Interviewer: This site on dTTP/UTP pyrophosphatase from Pseudomonadota mixes small nonpolar surfaces with loops rich in arginine and lysine. A binder has to cover the former without stranding charged groups away from water. Our candidate is a nanobody.

The target sequence is: MSSSKGALISNFLRSDGPRRESLREEAARLKPTSRRTGLRPRLVLASASPRRLTLLGQAGIEPDGLRPASIDETPKRGEMPRSLVSRLARAKAETARDQIANDKDLADAFVLAADTIVAVGRRILVKPRFVEEAAESLQLLSGRNHRVLTGICLITPDDRVRMKIVDTRVRFKRLSKEEIEAYIASREWRGKAGGYAIQGLAGCFVQKINGSYTNVVGLPLTEVVAMLLGDGYPIHFNWLKLGEADPSS

The starting binder is: EVQLVESGGGLVQPGRSLTLSCAASGFTFRNYLMTWYRQAPGKQRELVAFIVLHATNYADSVKGRFTISRDNAKNSIYLQMNSLRPEDTALYYCAANNNDNGWLAEDADYWGQGTQVTVSS

Predicted complex (target, then binder):
Amino acid sequence: MSSSKGALISNFLRSDGPRRESLREEAARLKPTSRRTGLRPRLVLASASPRRLTLLGQAGIEPDGLRPASIDETPKRGEMPRSLVSRLARAKAETARDQIANDKDLADAFVLAADTIVAVGRRILVKPRFVEEAAESLQLLSGRNHRVLTGICLITPDDRVRMKIVDTRVRFKRLSKEEIEAYIASREWRGKAGGYAIQGLAGCFVQKINGSYTNVVGLPLTEVVAMLLGDGYPIHFNWLKLGEADPSS
Amino acid sequence: EVQLVESGGGLVQPGRSLTLSCAASGFTFRNYLMTWYRQAPGKQRELVAFIVLHATNYADSVKGRFTISRDNAKNSIYLQMNSLRPEDTALYYCAANNNDNGWLAEDADYWGQGTQVTVSS
Repeated sequence: MSSSKGALISNFLRSDGPRRESLREEAARLKPTSRRTGLRPRLVLASASPRRLTLLGQAGIEPDGLRPASIDETPKRGEMPRSLVSRLARAKAETARDQIANDKDLADAFVLAADTIVAVGRRILVKPRFVEEAAESLQLLSGRNHRVLTGICLITPDDRVRMKIVDTRVRFKRLSKEEIEAYIASREWRGKAGGYAIQGLAGCFVQKINGSYTNVVGLPLTEVVAMLLGDGYPIHFNWLKLGEADPSS
Repeated sequence: EVQLVESGGGLVQPGRSLTLSCAASGFTFRNYLMTWYRQAPGKQRELVAFIVLHATNYADSVKGRFTISRDNAKNSIYLQMNSLRPEDTALYYCAANNNDNGWLAEDADYWGQGTQVTVSS
């Protein structure tokens, strides 16, 4: 808080030279801002997901640090899918914010967290660790619509919290027993919400998406970019650099 | 077939440096989160550092002393260990994973056999 006491500002104004120097211009040179040197502000991702990092990279965003959080992700009794993803995304962001509080390079970074689940109605599908869980999930999803929900939490450098929930509907074709068994043997299902990765072999199972493809992969880029831009994290500057590097376009 | 082979361990005096290597084969290396873990006798296995794409993370106990890096051309990760202390004595493991919880040891897809680091006069 610049309670830069009115007396200090008054003294600058009263130390009048022939031209009244712009006190605001001089103060801006003295007070560091995230944009004074033309450098972008810092971003911490509260995740270690390779898919989320790849997606951010597609948008020209490279986090300055990763702070994945080990939190209790167990749904509360009777908790609805939207409430769960919102609560977990916020908990992950707040945990990462606390972890960087004493980091001289990252203490004032934006913190981005997400949590993704797959649901059929109110039923939240596990992230399978065992073949049986993966088989049960694929059998449940076969020939059916389901929802992919991601909670997004952004904490700004001045500790404001922004929340968004993104809901995408996905339809699987009917899966044969042989297809399920082959997919499980591939090991692609491990640790993925709903037991599948749309950007991989399971892309062969998806008949329709109503919503965001990147949300189904693990991070809805439209919404994340909008949230970052809306709170002063510059993104489009890097896109202009890409256009300058390709003279044939 | 996936293989992770650690090397570079050994006996070293306190204050000295050592570089560990982990050579990977049998998967698309650049898509995986790669992790160093260590386990001292009688203790639980702990995270030392991980790297995914170009992003890194370090345990507080090694931050500023250890550096993880990767070389995609050699399908390898490295751990540069400076200012070694007796407390760094452990069996060091390389692990690889392509899942959302890959930084957790119980969720790793592949493990190396480990290389011993002993810091002692």

Designer: Every structure and binding outcome here is computed, with no assay behind it. Residues are numbered sequentially along each chain, not by an antibody scheme. Each trial mutates the parent sequence, meaning the best binder so far.

Interviewer: Does aspartate 109 to tyrosine make a better binder?

Designer: No, the two are predicted to be on par. Asp109, in CDR3, forms salt bridges with target Arg187 and Arg190. Tyrosine instead rests against Arg190 and hydrogen-bonds to the target's Gly191 backbone, in a shifted pose. Gains and losses may cancel, and aspartate stays.

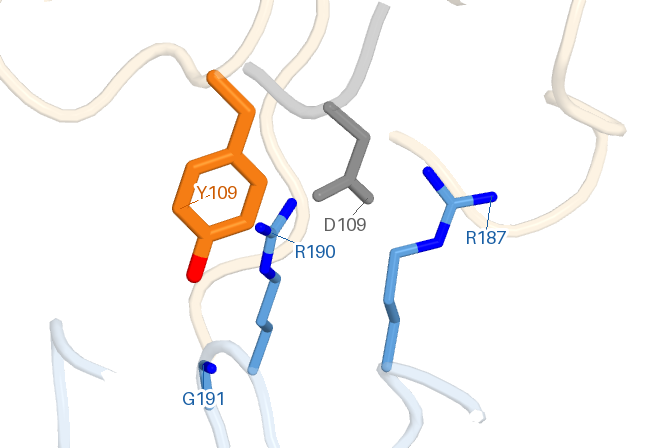
Aspartate 109 to tyrosine, with the old side chain gray, the new one orange, and target Arg187, Arg190 and Gly191 blue. Only one of the repeated predictions is pictured each time, with dashes for its possible hydrogen bonds; a bond that most other predictions lack is treated as absent in the text.

Interviewer: Do asparagine 31 to methionine, asparagine 99 to phenylalanine and tryptophan 103 to leucine together make it stick better?

Designer: No, modelled binding stays roughly level, so none is kept. The pose moves, and Met31 in CDR1 settles against target Pro50. In CDR3, position 99 loses target Gly191, while the smaller Leu103 only grazes the target patch that tryptophan covers: Ala48, Pro68, Ala69 and Ser70.

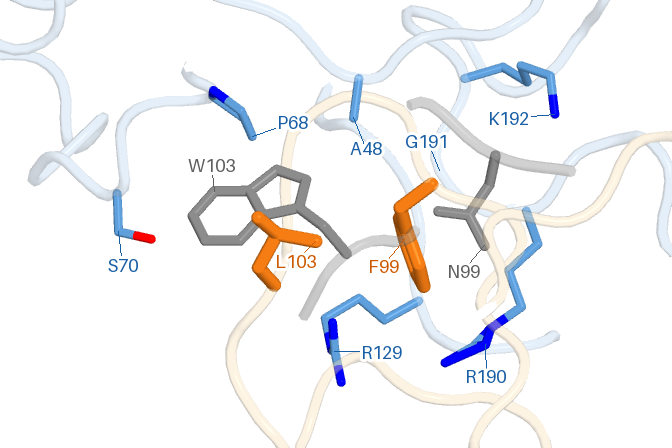
Tryptophan 103 to leucine and asparagine 99 to phenylalanine, with target Ala48, Pro68, Ser70 and Gly191.

Interviewer: What does asparagine 57 to alanine do to affinity?

Designer: It reduces predicted affinity. Asn57 in CDR2 hydrogen-bonds to the backbone of target Leu66. Alanine's methyl group cannot do that and finds no lasting partner, and the pose shifts. The bond probably helps position the binder, and asparagine stays.

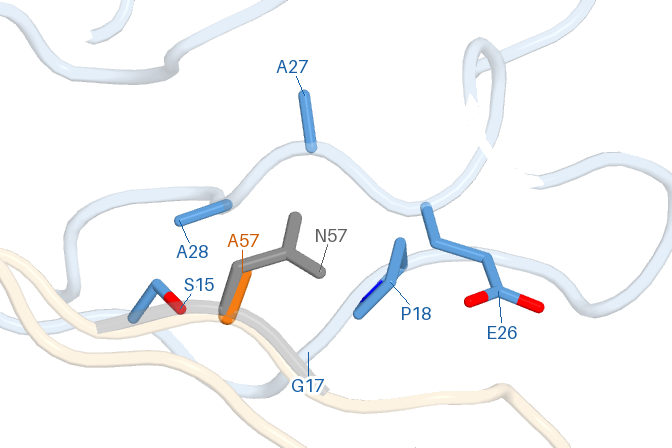
Asparagine 57 to alanine, with the old binder laid onto the new pose, and target Ser15, Pro18 and Glu26.

Interviewer: What do you predict for target engagement with asparagine 98 to tryptophan?

Designer: Probably weaker engagement, so it is dropped. Asn98 in CDR3 hydrogen-bonds to target Arg51 through both side chain and backbone, and to target Lys192 through its backbone. Tryptophan lies against target Arg190 in an altered pose, apparently a poor exchange for those bonds.

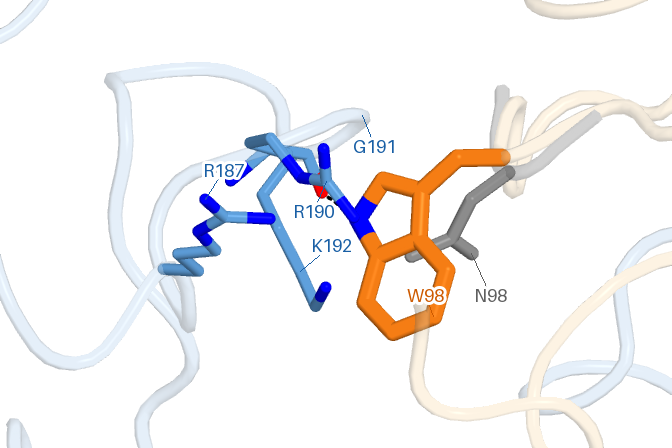
Asparagine 98 to tryptophan, with the old binder laid onto the new pose, and target Arg187, Arg190 and Lys192.

Interviewer: Does leucine 53 to isoleucine improve or worsen binding?

Designer: Neither, it looks neutral in the prediction. The binder's Leu53, in CDR2, touches the target's Leu53. Isoleucine, similarly sized and equally nonpolar, preserves that contact and adds target Thr54 without evident benefit. The parent sequence stands.

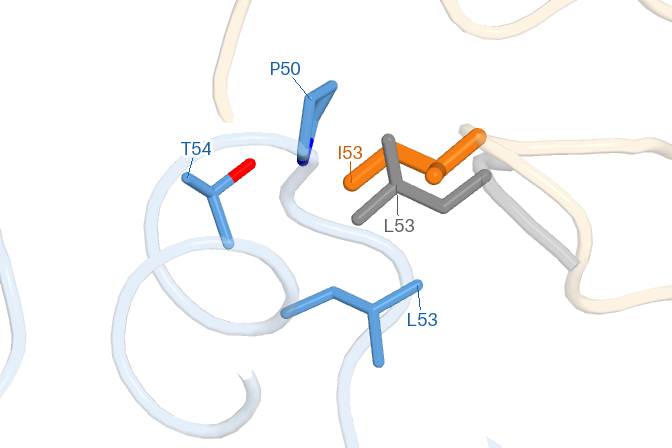
Leucine 53 to isoleucine, with target Pro50, Leu53 and Thr54.

Interviewer: Is the alanine 55 to lysine version better than the parent sequence?

Designer: Yes, it is predicted to be the better binder, and it becomes the parent sequence. Ala55 in CDR2 touches only target Leu66. Lysine also reaches target Leu53, forms a salt bridge with target Glu62 and hydrogen-bonds to the target's Pro63 backbone. Its long hydrocarbon stem and charged tip plausibly suit a nonpolar patch with an acidic edge.

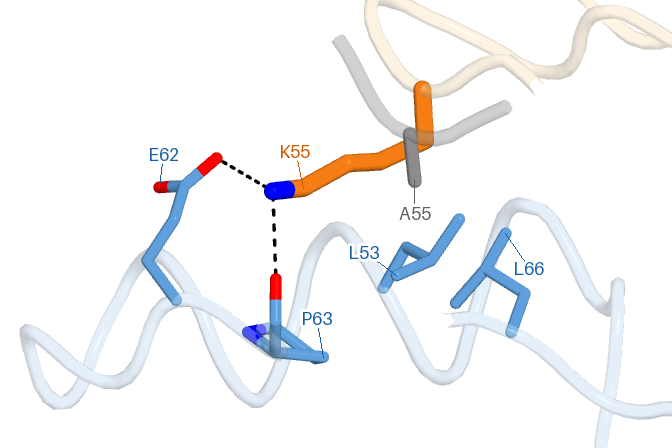
Alanine 55 to lysine, with target Leu53, Glu62, Pro63 and Leu66.

Interviewer: Does leucine 104 to arginine help the binder stick?

Designer: Yes, it improves computed binding and is carried forward. Both side chains at this CDR3 position lean on target Ser70, while the binder's neighbouring Trp103 gains a hydrogen bond to the backbone of target Pro68. Arginine may suit this polar loop better, but these contacts do not clearly explain the gain.

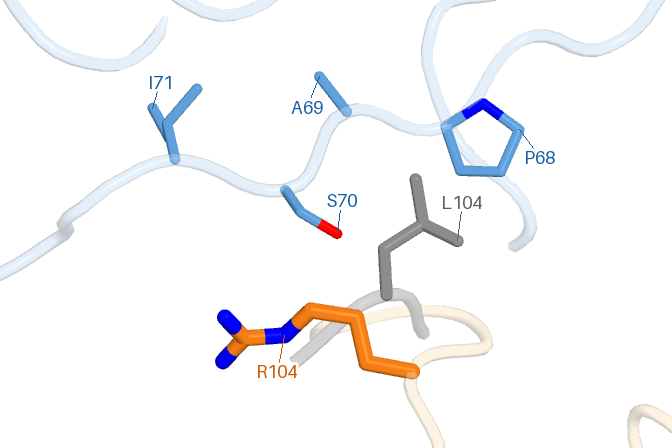
Leucine 104 to arginine, with target Pro68, Ala69, Ser70 and Ile71.

Interviewer: How does aspartate 107 to tyrosine affect affinity?

Designer: It leaves predicted affinity about the same and is not kept. Asp107 in CDR3 has no stable partner in this parent sequence, whereas tyrosine lays its ring against target Arg129. Nearby contacts rearrange, with target Ser70 passing from binder Arg104 to binder Trp103.

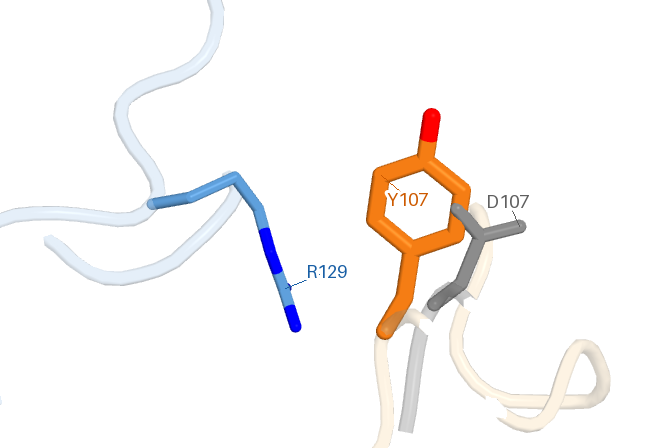
Aspartate 107 to tyrosine, with target Arg129.

Interviewer: What should aspartate 109 to glutamate mean for engagement?

Designer: Probably no change, according to the prediction. Both acids form a salt bridge with target Arg190, and the longer glutamate adds some packing against it. The charge pairing is conserved, which may explain the tie. Aspartate remains.

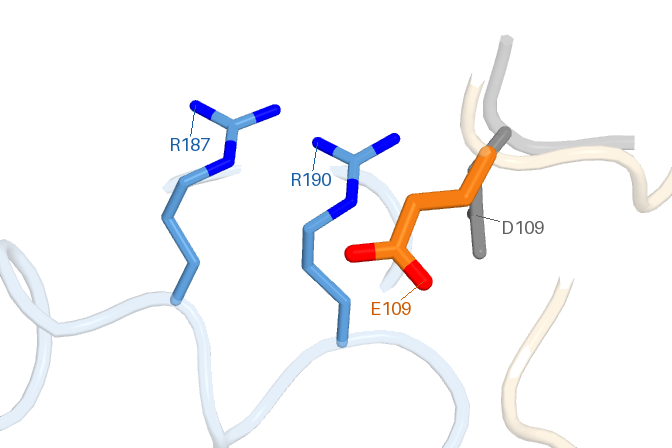
Aspartate 109 to glutamate, with target Arg187 and Arg190.

Interviewer: Take valine 52 to leucine, asparagine 99 to histidine and asparagine 101 to threonine. Does binding improve or worsen?

Designer: It is predicted to worsen greatly, and all are discarded. Leu52 in CDR2 adds target Ala48 and Leu66 to valine's partners, Pro50 and Leu53, but binder Leu33 and Phe50 both lose Ala48. In CDR3, His99 meets target Gly191, and position 101 loses target Lys127. Crowding around Ala48 is possible, though no single mutation can be blamed.

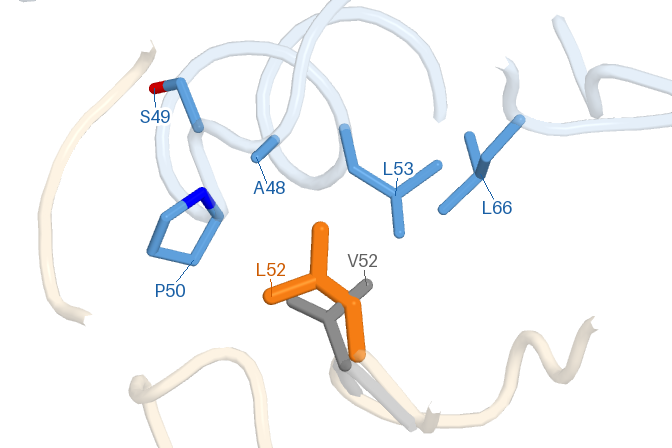
Valine 52 to leucine, with target Ala48, Pro50, Leu53 and Leu66.

Interviewer: Is the binder better with leucine 33 to arginine, lysine 55 to histidine and asparagine 57 to isoleucine?

Designer: No, it is modelled as a poorer binder, so the parent sequence holds. Arg33 in CDR1 still touches target Ala48. His55 replaces the salt bridge to target Glu62 with a hydrogen bond, and Ile57 offers only nonpolar contact. The bonds to the target backbone at Pro63 and Leu66 both disappear, a plausible cost, but the mutations cannot be judged separately.

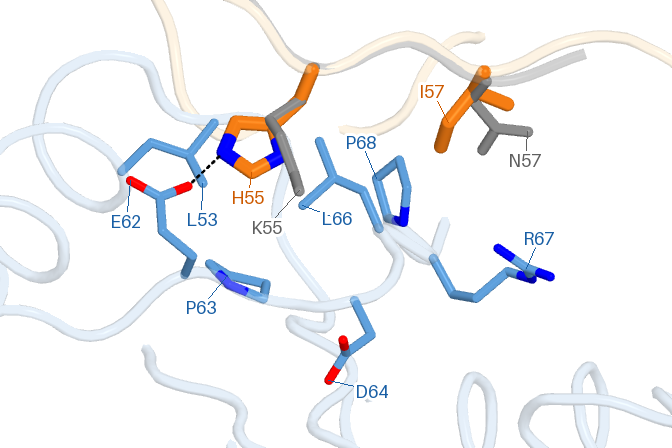
Lysine 55 to histidine and asparagine 57 to isoleucine, with target Glu62, Pro63, Leu66 and Pro68.

Interviewer: Does asparagine 31 to tryptophan give a firmer hold?

Designer: No, it makes predicted binding worse, and asparagine stays. Either residue merely brushes target Pro50, so the large ring gains little. Elsewhere, binder Phe50 loses target Ala48, and binder Trp103 loses its bond to target Pro68. The harm may be indirect, since the local contact does not explain it.

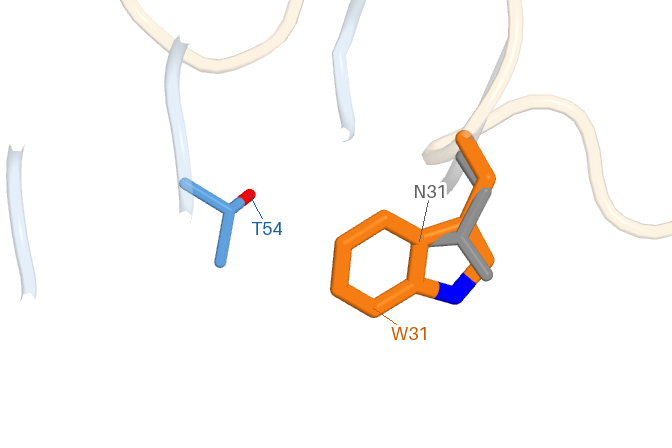
Asparagine 31 to tryptophan, with target Thr54.

Interviewer: What happens to affinity with aspartate 100 to tryptophan?

Designer: Computed affinity falls sharply, and the mutation is dropped. Asp100 in CDR3 hydrogen-bonds to target Ser49 and forms a salt bridge with target Arg51. Tryptophan spreads across target Arg51, Lys192, Val217 and Gly218 but makes neither bond, and binder Asn98 loses a hydrogen bond to Arg51 too. This basic region seems to need a countercharge more than extra surface.

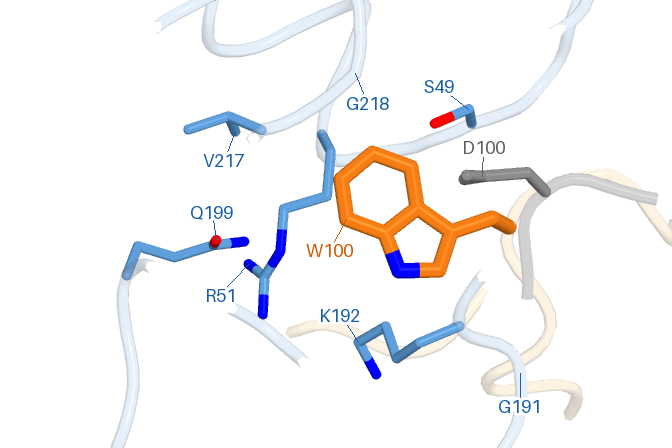
Aspartate 100 to tryptophan, with target Ser49, Arg51, Lys192, Val217 and Gly218.

Interviewer: What do you expect for engagement from arginine 30 to serine, histidine 54 to lysine and asparagine 99 to glycine?

Designer: Stronger engagement is expected, and this becomes the parent sequence. Position 30 in CDR1 has no lasting contact either way, and Lys54 in CDR2 gives up histidine's hydrogen bond to target Glu62. Gly99, like asparagine, only skims the target, but binder Asp100 gains a salt bridge with target Lys127. Glycine's flexibility might let CDR3 settle, although the credit belongs to the set.

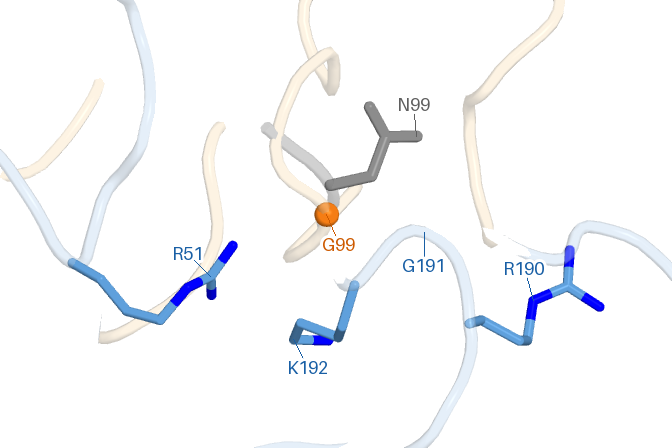
Asparagine 99 to glycine, with target Arg51, Arg190, Gly191 and Lys192.

Interviewer: Does asparagine 98 to aspartate improve binding or worsen it?

Designer: It worsens modelled binding, so asparagine is retained. Aspartate makes salt bridges with target Arg51 and Lys192 in place of asparagine's hydrogen bonds to Arg51, while binder Asp100 loses a backbone bond to target Gly191. As with tryptophan here, disturbing the hydrogen-bond network appears costly, even when the charge is complementary.

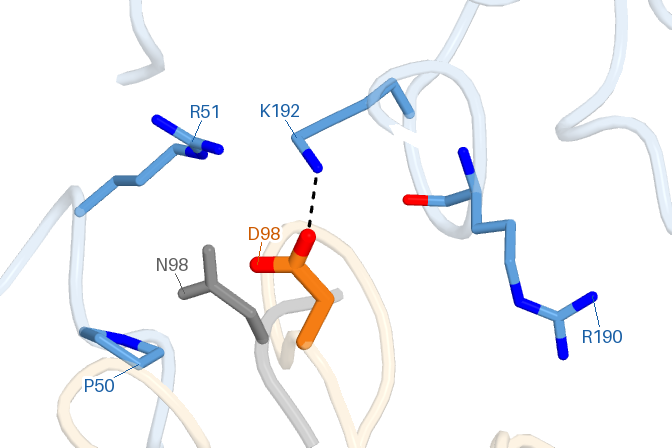
Asparagine 98 to aspartate, with target Pro50, Arg51, Arg190 and Lys192.

Interviewer: On this parent sequence, does aspartate 107 to tyrosine make a better binder?

Designer: No, they are again predicted to be on par, and aspartate stays. Tyrosine turns a glancing contact with target Arg129 into a fuller one, but binder Arg104 loses a salt bridge with target Glu73, perhaps offsetting it.

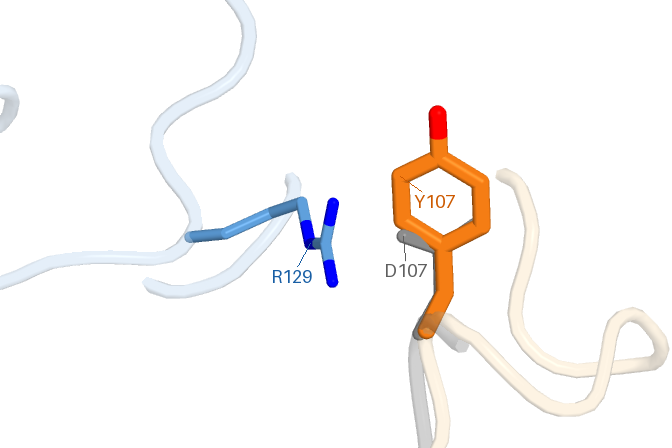
Aspartate 107 to tyrosine, with target Arg129.

Interviewer: Which design is best overall?

Designer: The one combining alanine 55 to lysine, leucine 104 to arginine, arginine 30 to serine, histidine 54 to lysine and asparagine 99 to glycine. It is predicted to bind far better than the start, with a confidently modelled interface.

Its sequence is: EVQLVESGGGLVQPGRSLTLSCAASGFTFSNYLMTWYRQAPGKQRELVAFIVLKKTNYADSVKGRFTISRDNAKNSIYLQMNSLRPEDTALYYCAANNGDNGWRAEDADYWGQGTQVTVSS

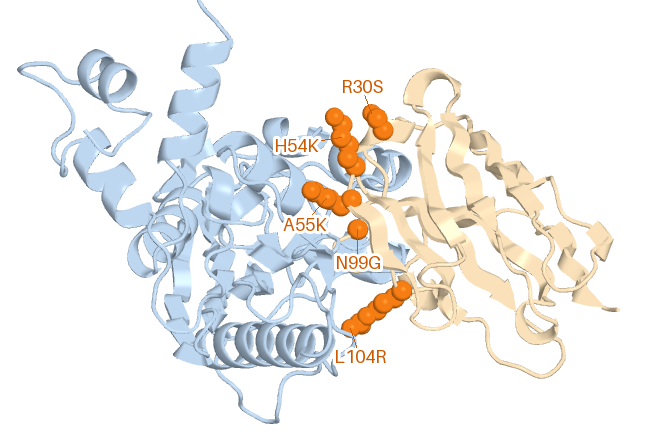
The whole final complex, with the target pale blue, the binder pale orange and side chains that differ from the start as orange spheres.

Interviewer: So what does this target want from a binder?

Designer: The predictions favor a nonpolar core with well-placed polar groups around it. Binder Leu33, Phe50, Val52, Leu53 and Trp103 cover target Ala48, Pro50, Leu53, Leu66 and Pro68. Binder Asn57 and Asn98 supply neutral amides for the target's Leu66 backbone and Arg51, and a small acid at binder position 100 pairs with target Arg51 and Lys127.

Long, positive side chains are favored at binder positions 55 and 104, which in the final complex reach target Glu62 and Glu73 and the target backbone at Pro63 and Ile71. Binder Ser30, Lys54 and Gly99 are supported only as a group, while positions 53, 107 and 109 tolerate the substitutions tried without gain.

The predictions argue against tryptophan at binder positions 31, 98 or 100, removing the amide at 57, and an acid at 98, even with positive charges close by.